Substitutions in an antibody Fv against a carrier domain-containing protein

The target was a carrier domain-containing protein from Micrococcales.

Target sequence: MSNTTTLRDGFISILTDKFGVPADETANGAATLDELGLDSLALVELLLDLQKKLDVSIEQGVILPEHTLDDTVALLEERKGES

Starting Fv: VH: QVQLQQSDAELVKPGASVKISCKASGYTFTIYYMHWAKQKPEQGLEWIGYIDPVNGNTKYNEKFKGKATLTADKSSSTAYMQLNSLTSEDSAVYFCKRGKPGHWGQGTTLTVSS VL: DIQMTQSPASLSVSVGETVTITCRASENINKKIAWYQQKQGKSPQLLVYAADELADGVPSRFSGSGSGTQYSLKINSLQSEDFGSYYCQHSRNNLLTFGGGTRLEIK

This is the structural model for those sequences.
């Protein structure tokens, strides 16, 4: 592999390591963030971790609890210019 | 399944303004930027700009600053492009295009005539 | 500003021939390039994205290649339905620039 970490991998790492999402639940790309257990406060914290760890600039309110894991990865890729 | 449905062709007089719509379906509207492009008859494609449908932030090709204004309505999953101070040079087909490669609207033909 | 220079501007060829269309970018675009086919009166249709990824449903006679500043679309064994216009488009940093286009006509 030419790259050992993708945006998807980094996002999943944040979900499992900082927000306690079970790793097997992150395999379901259709699960929404609220189904993964992230409430409104957790989304604010998630945004800060995304900007810090993944070097993305995302305004508050762009990532929503009804977004799926797959939606969120696509959104991150789009805003980072990697779509 | 992904569909970008644009408003009907327009015939307008020089100096007028027009607002073209692009209604998105088959995906979550707020995930991708919406781009717009211009194509004169028998000619190539020119990028106009994009809008972030979440917050309304825009980026324009310098050539189109002042000519085009992009907006979006999240509640209707619709992007808009307004073209101002129309001249015959603005006669073209205008497309909306999702940021992810592959999906274009059907085009809206604008004719500016005296 | 990234410039895209597409060549040739037009081709007149027979069914069964193989053609190559090229795009040169003024700076490295890191494979952020797509190729589109456009029939007259229609919107562009995706053939290849990310320089060399064939879009779903596109025949394997189409292929893309390249890196850095030099990219190509190859069409092996042309079919009658392949005539039309072709465009490259870069998308680096969500700024789009189109190549000037290649009109592919039947000889």
């Amino acid at each position: 592999m030419s790259n050992t970490t993708t945006l998807r991998d980094g996002f999943i790492s944040i979900l499992t390591d900082k927000f306690g999402v079970p790793a097997d639940e992150t395999a379901n790309g259709a699960a929404t963030l609220d189904e993964l257990g992230l409430d409104s406060l957790a989304l604010v914290e998630l945004l800060l971790d995304l900007q810090k760890k993944l070097d993305v600039s995302i305004e508050q309110g762009v990532i929503l609890p009804e977004h799926t894991l797959d939606d969120t990865v696509a959104l991150l890729e789009e805003r980072k210019g990697e779509s | 399944q992904v569909q970008l449905q644009q408003s009907d062709a327009e015939l307008v007089k020089p100096g007028a303004s027009v607002k073209i719509s692009c209604k998105a379906s088959g995906y979550t509207f707020t995930i991708y930027y919406m781009h717009w492009a211009k194509q004169k008859p028998e000619q190539g494609l020119e990028w106009i700009g994009y809008i972030d449908p979440v917050n309304g932030n825009t980026k324009y090709n310098e050539k189109f600053k002042g000519k085009a204004t992009l907006t979006a309505d999240k509640s209707s999953s619709t992007a808009y492009m307004q073209l101002n101070s129309l001249t015959s040079e603005d006669s073209a087909v205008y497309f909306c295009k999702r940021g992810k490669p592959g999906h274009w609207g059907q085009g809206t033909t604008l004719t500016v005539s005296s | 500003d990234i410039q895209m220079t597409q060549s040739p501007a037009s081709l007149s060829v027979s069914v069964g021939e193989t053609v190559t269309i090229t795009c040169r970018a003024s700076e490295n675009i890191n494979k952020k390039i797509a190729w589109y086919q456009q029939k007259q009166g229609k919107s562009p249709q995706l053939l290849v994205y990310a320089a060399d990824e064939l879009a779903d449903g596109v025949p394997s006679r189409f292929s893309g290649s390249g890196s850095g500043t030099q990219y190509s679309l190859k069409i092996n064994s042309l079919q009658s339905e392949d005539f039309g216009s072709y465009y490259c488009q870069h998308s680096r940093n969500n700024l789009l620039t189109f190549g000037g286009g290649t009109r592919l006509e039947i000889k």

All structures and binding changes described here are computational predictions, not experimental observations. Numbering is sequential along each chain, with H: and L: marking the antibody's heavy and light chains and unprefixed residues belonging to the target.

The first mutant carried H:I31G. In the starting design, which served as parent, H:Ile31 of CDR-H1 packed against His67 and the helical residues Asp71, Ala74 and Leu75, while its backbone hydrogen-bonded to Arg79. The mutant was predicted to bind far worse, and no reliable complex could be modelled. Glycine probably left the helix face uncovered and made the loop more flexible.

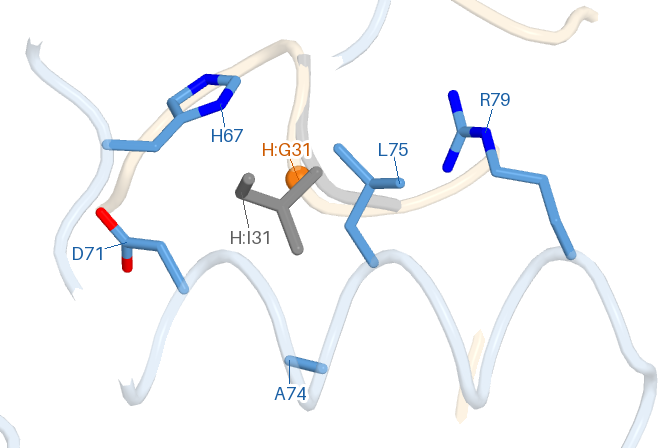
H:I31G laid onto the parent's pose near His67, Asp71, Ala74, Leu75 and Arg79, with the old side chain gray, the new residue orange and target residues blue. Each close-up shows one of several predicted models, with close polar atoms joined by dashes; some don't hold up in repeat predictions, and the text doesn't count them.

In H:Y33V + H:N55M, the tyrosine had rested against Glu78 and Arg79, with a backbone hydrogen bond to Glu78, and the CDR-H2 asparagine had hydrogen-bonded to Glu59. After these substitutions, predicted affinity was much lower. The binding geometry was uncertain, and either the loss of the broad ring or that of the polar amide could have been responsible.

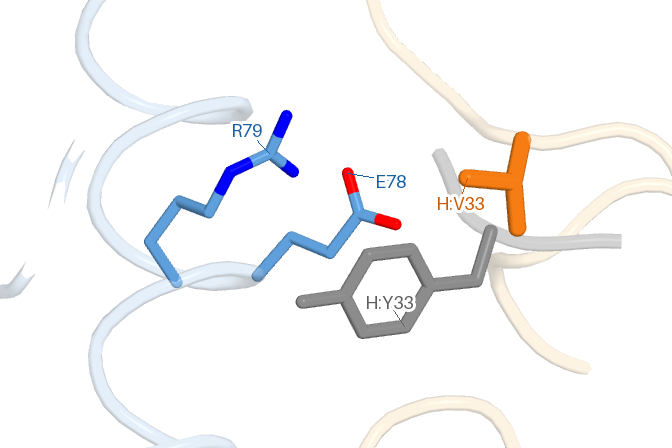
H:Y33V beside Glu78 and Arg79.

H:I31V + L:R92K shortened the side chain lying on the helix and exchanged a CDR-L3 arginine that had no stable target contact. Given this pair, the Fv was expected to bind better, and it became the parent. H:Val31 retained the isoleucine's contacts except that with His67, and L:Lys92 stayed clear of the target. H:Thr28 now packed against and hydrogen-bonded to Asp71, and H:Thr30 traded its backbone bond to Arg79 for a bond to His67, although L:Lys32 lost its bond to the Glu82 backbone. The smaller valine may have let CDR-H1 settle more favorably, but neither substitution was tested alone.

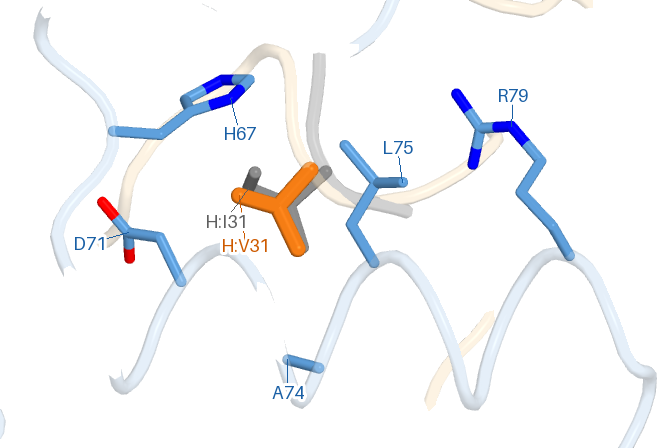
H:I31V with His67, Asp71, Ala74, Leu75 and Arg79.

L:I33L altered a CDR-L1 residue that made no lasting contact with the target. With leucine installed, the Fv proved a roughly equivalent binder in the model, and the parent was kept. Leucine did not engage the target either, so the exchange of similar hydrophobic groups apparently mattered little.

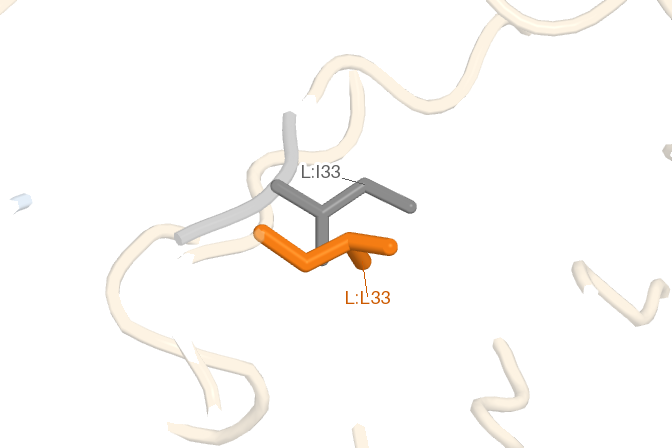
L:I33L, with no target residue near enough to be drawn.

H:V54M + L:N94A replaced a CDR-H2 valine that lay against Val62 and a CDR-L3 asparagine that hydrogen-bonded to the Glu78 backbone. Binding was expected to fall sharply relative to the parent. Methionine reached Leu64 as well as Val62, but alanine made no contact, and the bond between H:Thr30 and His67 disappeared. The extra packing seemingly could not offset the lost polar interactions.

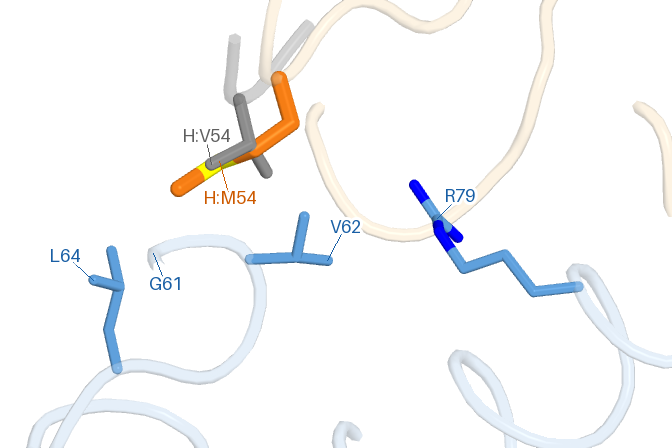
H:V54M near Gly61, Val62, Leu64 and Arg79.

H:V31A + H:N55V trimmed the valine covering Asp71, Ala74 and Leu75 and removed the amide bonded to Glu59. The parent remained by far the better predicted binder, and the mutant could not be placed with confidence. As with glycine, too little side chain at H:31 was a plausible cause, though the substitution at H:55 may have contributed.

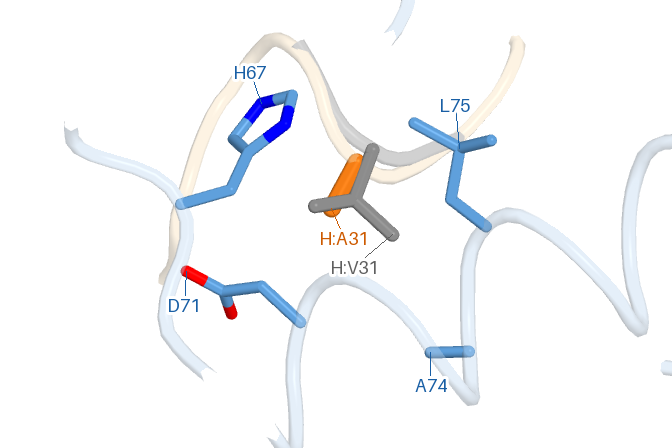
H:V31A laid onto the parent's pose near His67, Asp71, Ala74 and Leu75.

H:Y33T + L:N93Y changed the tyrosine resting on Glu78 and Arg79 together with a CDR-L3 asparagine that then had no stable target contact. This mutant was predicted to bind much more weakly, with no dependable pose. Threonine has a hydroxyl but lacks tyrosine's reach and flat surface, which may explain the loss, although added bulk at L:93 could also have interfered.

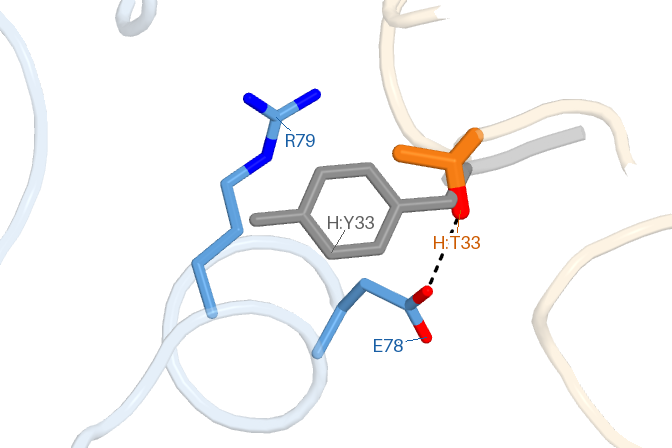
H:Y33T beside Glu78 and Arg79.

L:K32E reversed the charge of a CDR-L1 lysine that only grazed Gly81 and Glu82. After the substitution, computed affinity was higher, and this mutant became the parent. The glutamate made no persistent target contact, but H:Tyr33 now packed against Glu82, and both it and L:Asn94 hydrogen-bonded to that residue. Removing the positive charge may have freed Glu82, in the target's C-terminal tail, to turn toward these partners. Charge matching alone would have suggested the opposite result.

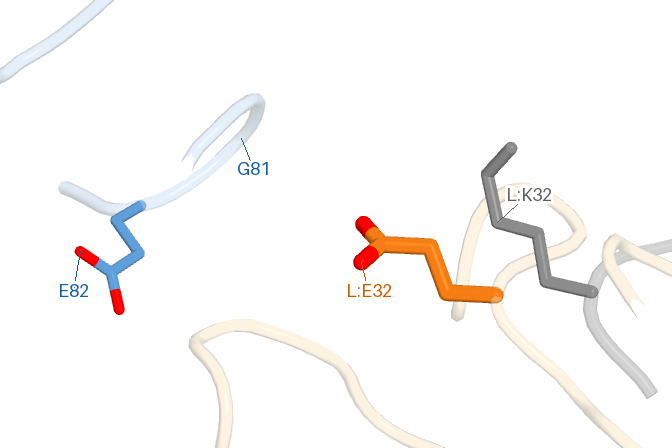
L:K32E near Gly81 and Glu82.

In L:N30D + L:N94S, the first asparagine had no steady partner on the target, whereas the second bridged the Glu78 backbone and Glu82. Given these substitutions, the Fv was expected to bind far worse. The pose shifted, the aspartate remained unengaged, and serine kept only the bond to Glu78, probably being too short to span the gap.

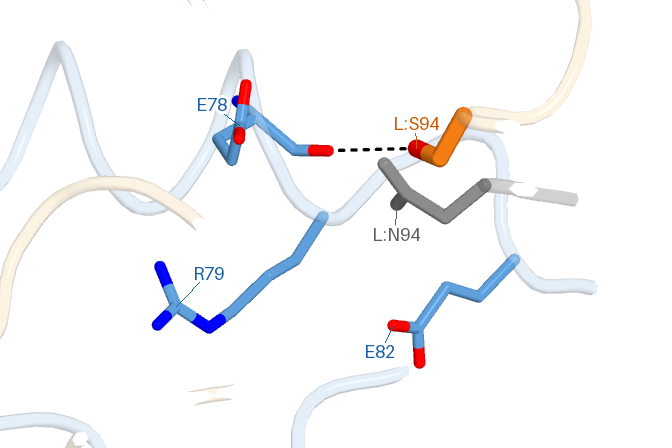
L:N94S with Glu78, Arg79 and Glu82.

H:Y33M + L:N94D replaced the residues hydrogen-bonded to Glu82, of which the tyrosine also packed against Arg79 and Glu82 and the asparagine also held the Glu78 backbone. With the pair installed, the Fv was an inferior binder in the model. Methionine packed against Glu78 and bonded to it through the backbone, while aspartate put a negative charge close to Glu82. Repulsion and the loss of side-chain hydrogen-bond donors were both likely costs.

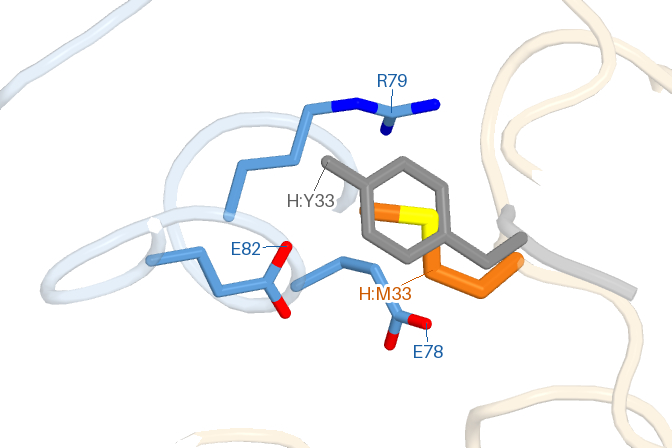
H:Y33M with Glu78, Arg79 and Glu82.

L:I33L + L:N94S combined the earlier exchange outside the interface with replacement of the asparagine linking Glu78 and Glu82. Predicted binding dropped steeply relative to the parent. Neither new residue held the target, and the shifted pose separated H:Thr28 from packing on Asp71, H:Val31 from Leu75 and H:Val54 from Val62. Since L:I33L had been neutral in an earlier parent, serine was the likelier cause.

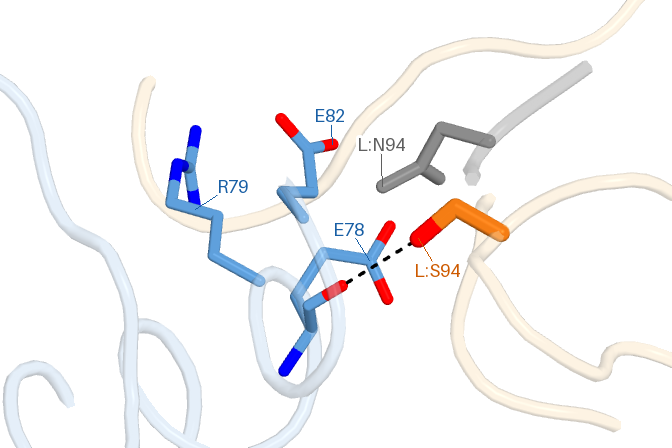
L:N94S near Glu78, Arg79 and Glu82, in the mutant also carrying L:I33L.

L:N94S was then made alone, removing the same bridging amide. The parent was predicted to be much the stronger binder. Serine bonded to the Glu78 backbone but not to Glu82, the pose moved, and H:Thr28 no longer packed against Asp71. This substitution thus sufficed for a large loss, suggesting that the asparagine helped orient the whole Fv.

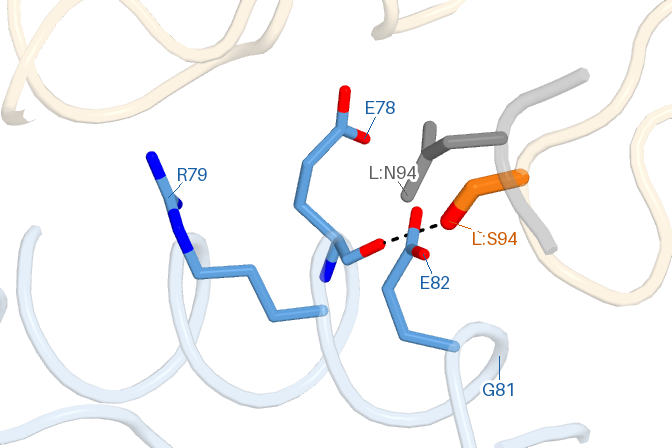
L:N94S with Glu78, Arg79, Gly81 and Glu82.

H:Y50F + L:N93L removed the hydroxyl from a CDR-H2 tyrosine without stable target contact and replaced an asparagine that in this parent hydrogen-bonded to the Ser83 backbone. The mutant was predicted to bind far less well. It adopted a different pose, with neither new residue engaging the target. Leucine could not supply the amide's bond, but an indirect effect of the phenylalanine could not be excluded.

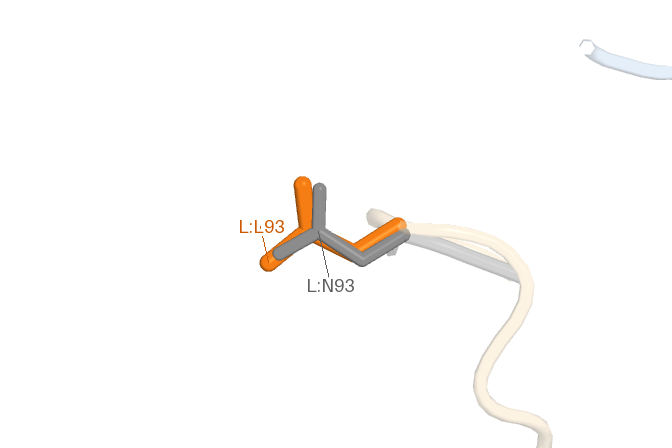
L:N93L, with the parent laid onto the new pose and no target residue near enough to be drawn.

H:K100E reversed the charge of a CDR-H3 lysine that packed against Glu78, bonded to it through its own backbone, and hydrogen-bonded to the backbones of Glu78 and Lys80. After this change, predicted affinity was far lower, and no convincing pose emerged. Lysine suits the exposed carbonyls at a helix's C-terminal end, whereas glutamate cannot donate to them and was probably repelled by the nearby acidic side chains.

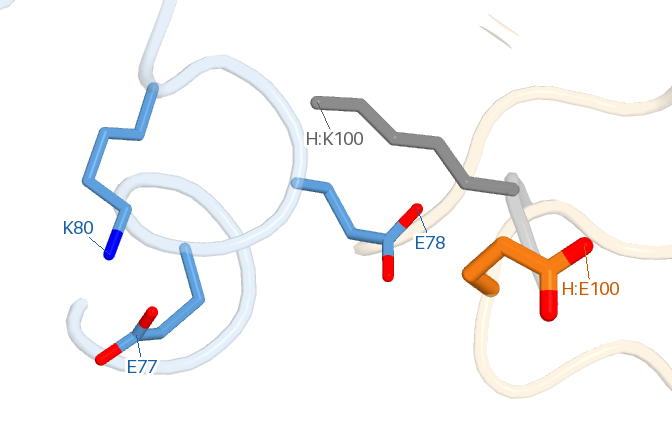
H:K100E laid onto the parent's pose near Glu77, Glu78 and Lys80.

H:V31I + H:Y32K restored isoleucine in place of the valine on Asp71, Ala74 and Leu75, and replaced a tyrosine lying against Ala74 and Glu78. Given both, the Fv was expected to bind much worse. Isoleucine touched Asp71 and Leu75 and formed a backbone bond to Arg79, while lysine packed only against Glu78. Neither covered Ala74, and H:Tyr33 lost its bond to Glu82. A favorable charge apparently could not make up for poorer packing, though the substitutions were not separated.

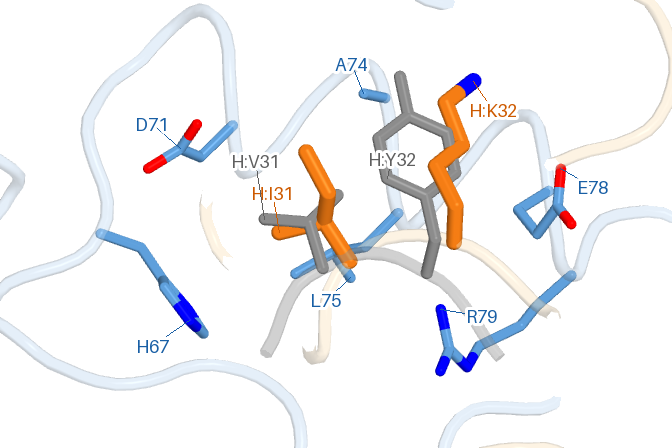
H:V31I + H:Y32K with His67, Asp71, Ala74, Leu75, Glu78 and Arg79.

The best design overall carried H:I31V + L:R92K + L:K32E. It was predicted to bind far better than the starting Fv, with moderate confidence in the modelled interface.

Final Fv: VH: QVQLQQSDAELVKPGASVKISCKASGYTFTVYYMHWAKQKPEQGLEWIGYIDPVNGNTKYNEKFKGKATLTADKSSSTAYMQLNSLTSEDSAVYFCKRGKPGHWGQGTTLTVSS VL: DIQMTQSPASLSVSVGETVTITCRASENINKEIAWYQQKQGKSPQLLVYAADELADGVPSRFSGSGSGTQYSLKINSLQSEDFGSYYCQHSKNNLLTFGGGTRLEIK

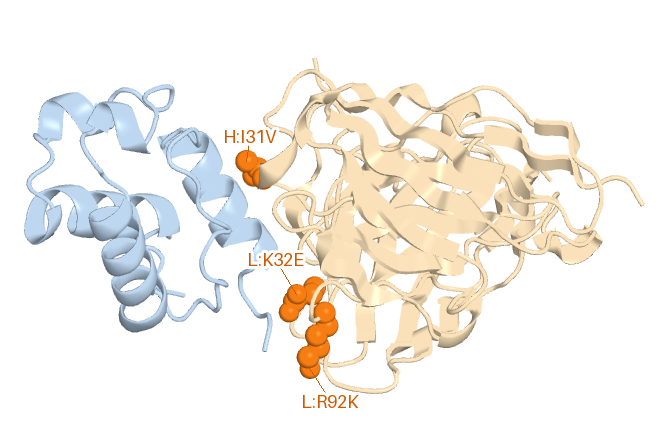
The whole final complex, with the target pale blue, the Fv pale orange and side chains differing from the start shown as orange spheres.

The predictions favored close packing on the target's last helix: a compact branched residue at H:31 over Asp71, Ala74 and Leu75, and tyrosines at H:32, against Ala74 and Glu78, and H:33, against Arg79 and Glu82. Around these, H:Thr28 bonded to Asp71, H:Thr30 to His67 and H:Asp52 formed a salt bridge with Arg79, though none was varied, while H:Val54 covered Val62.

At the helix end and tail, the predictions favored hydrogen-bond donors of sufficient reach, most clearly H:Lys100 and L:Asn94, with weaker evidence for L:Asn93. They disfavored very small residues at H:31, loss of the aromatic rings, shortening of L:94 and acidic groups at H:100 or L:94. Glutamate was nonetheless preferred to lysine at L:32, where it made no steady contact with the target.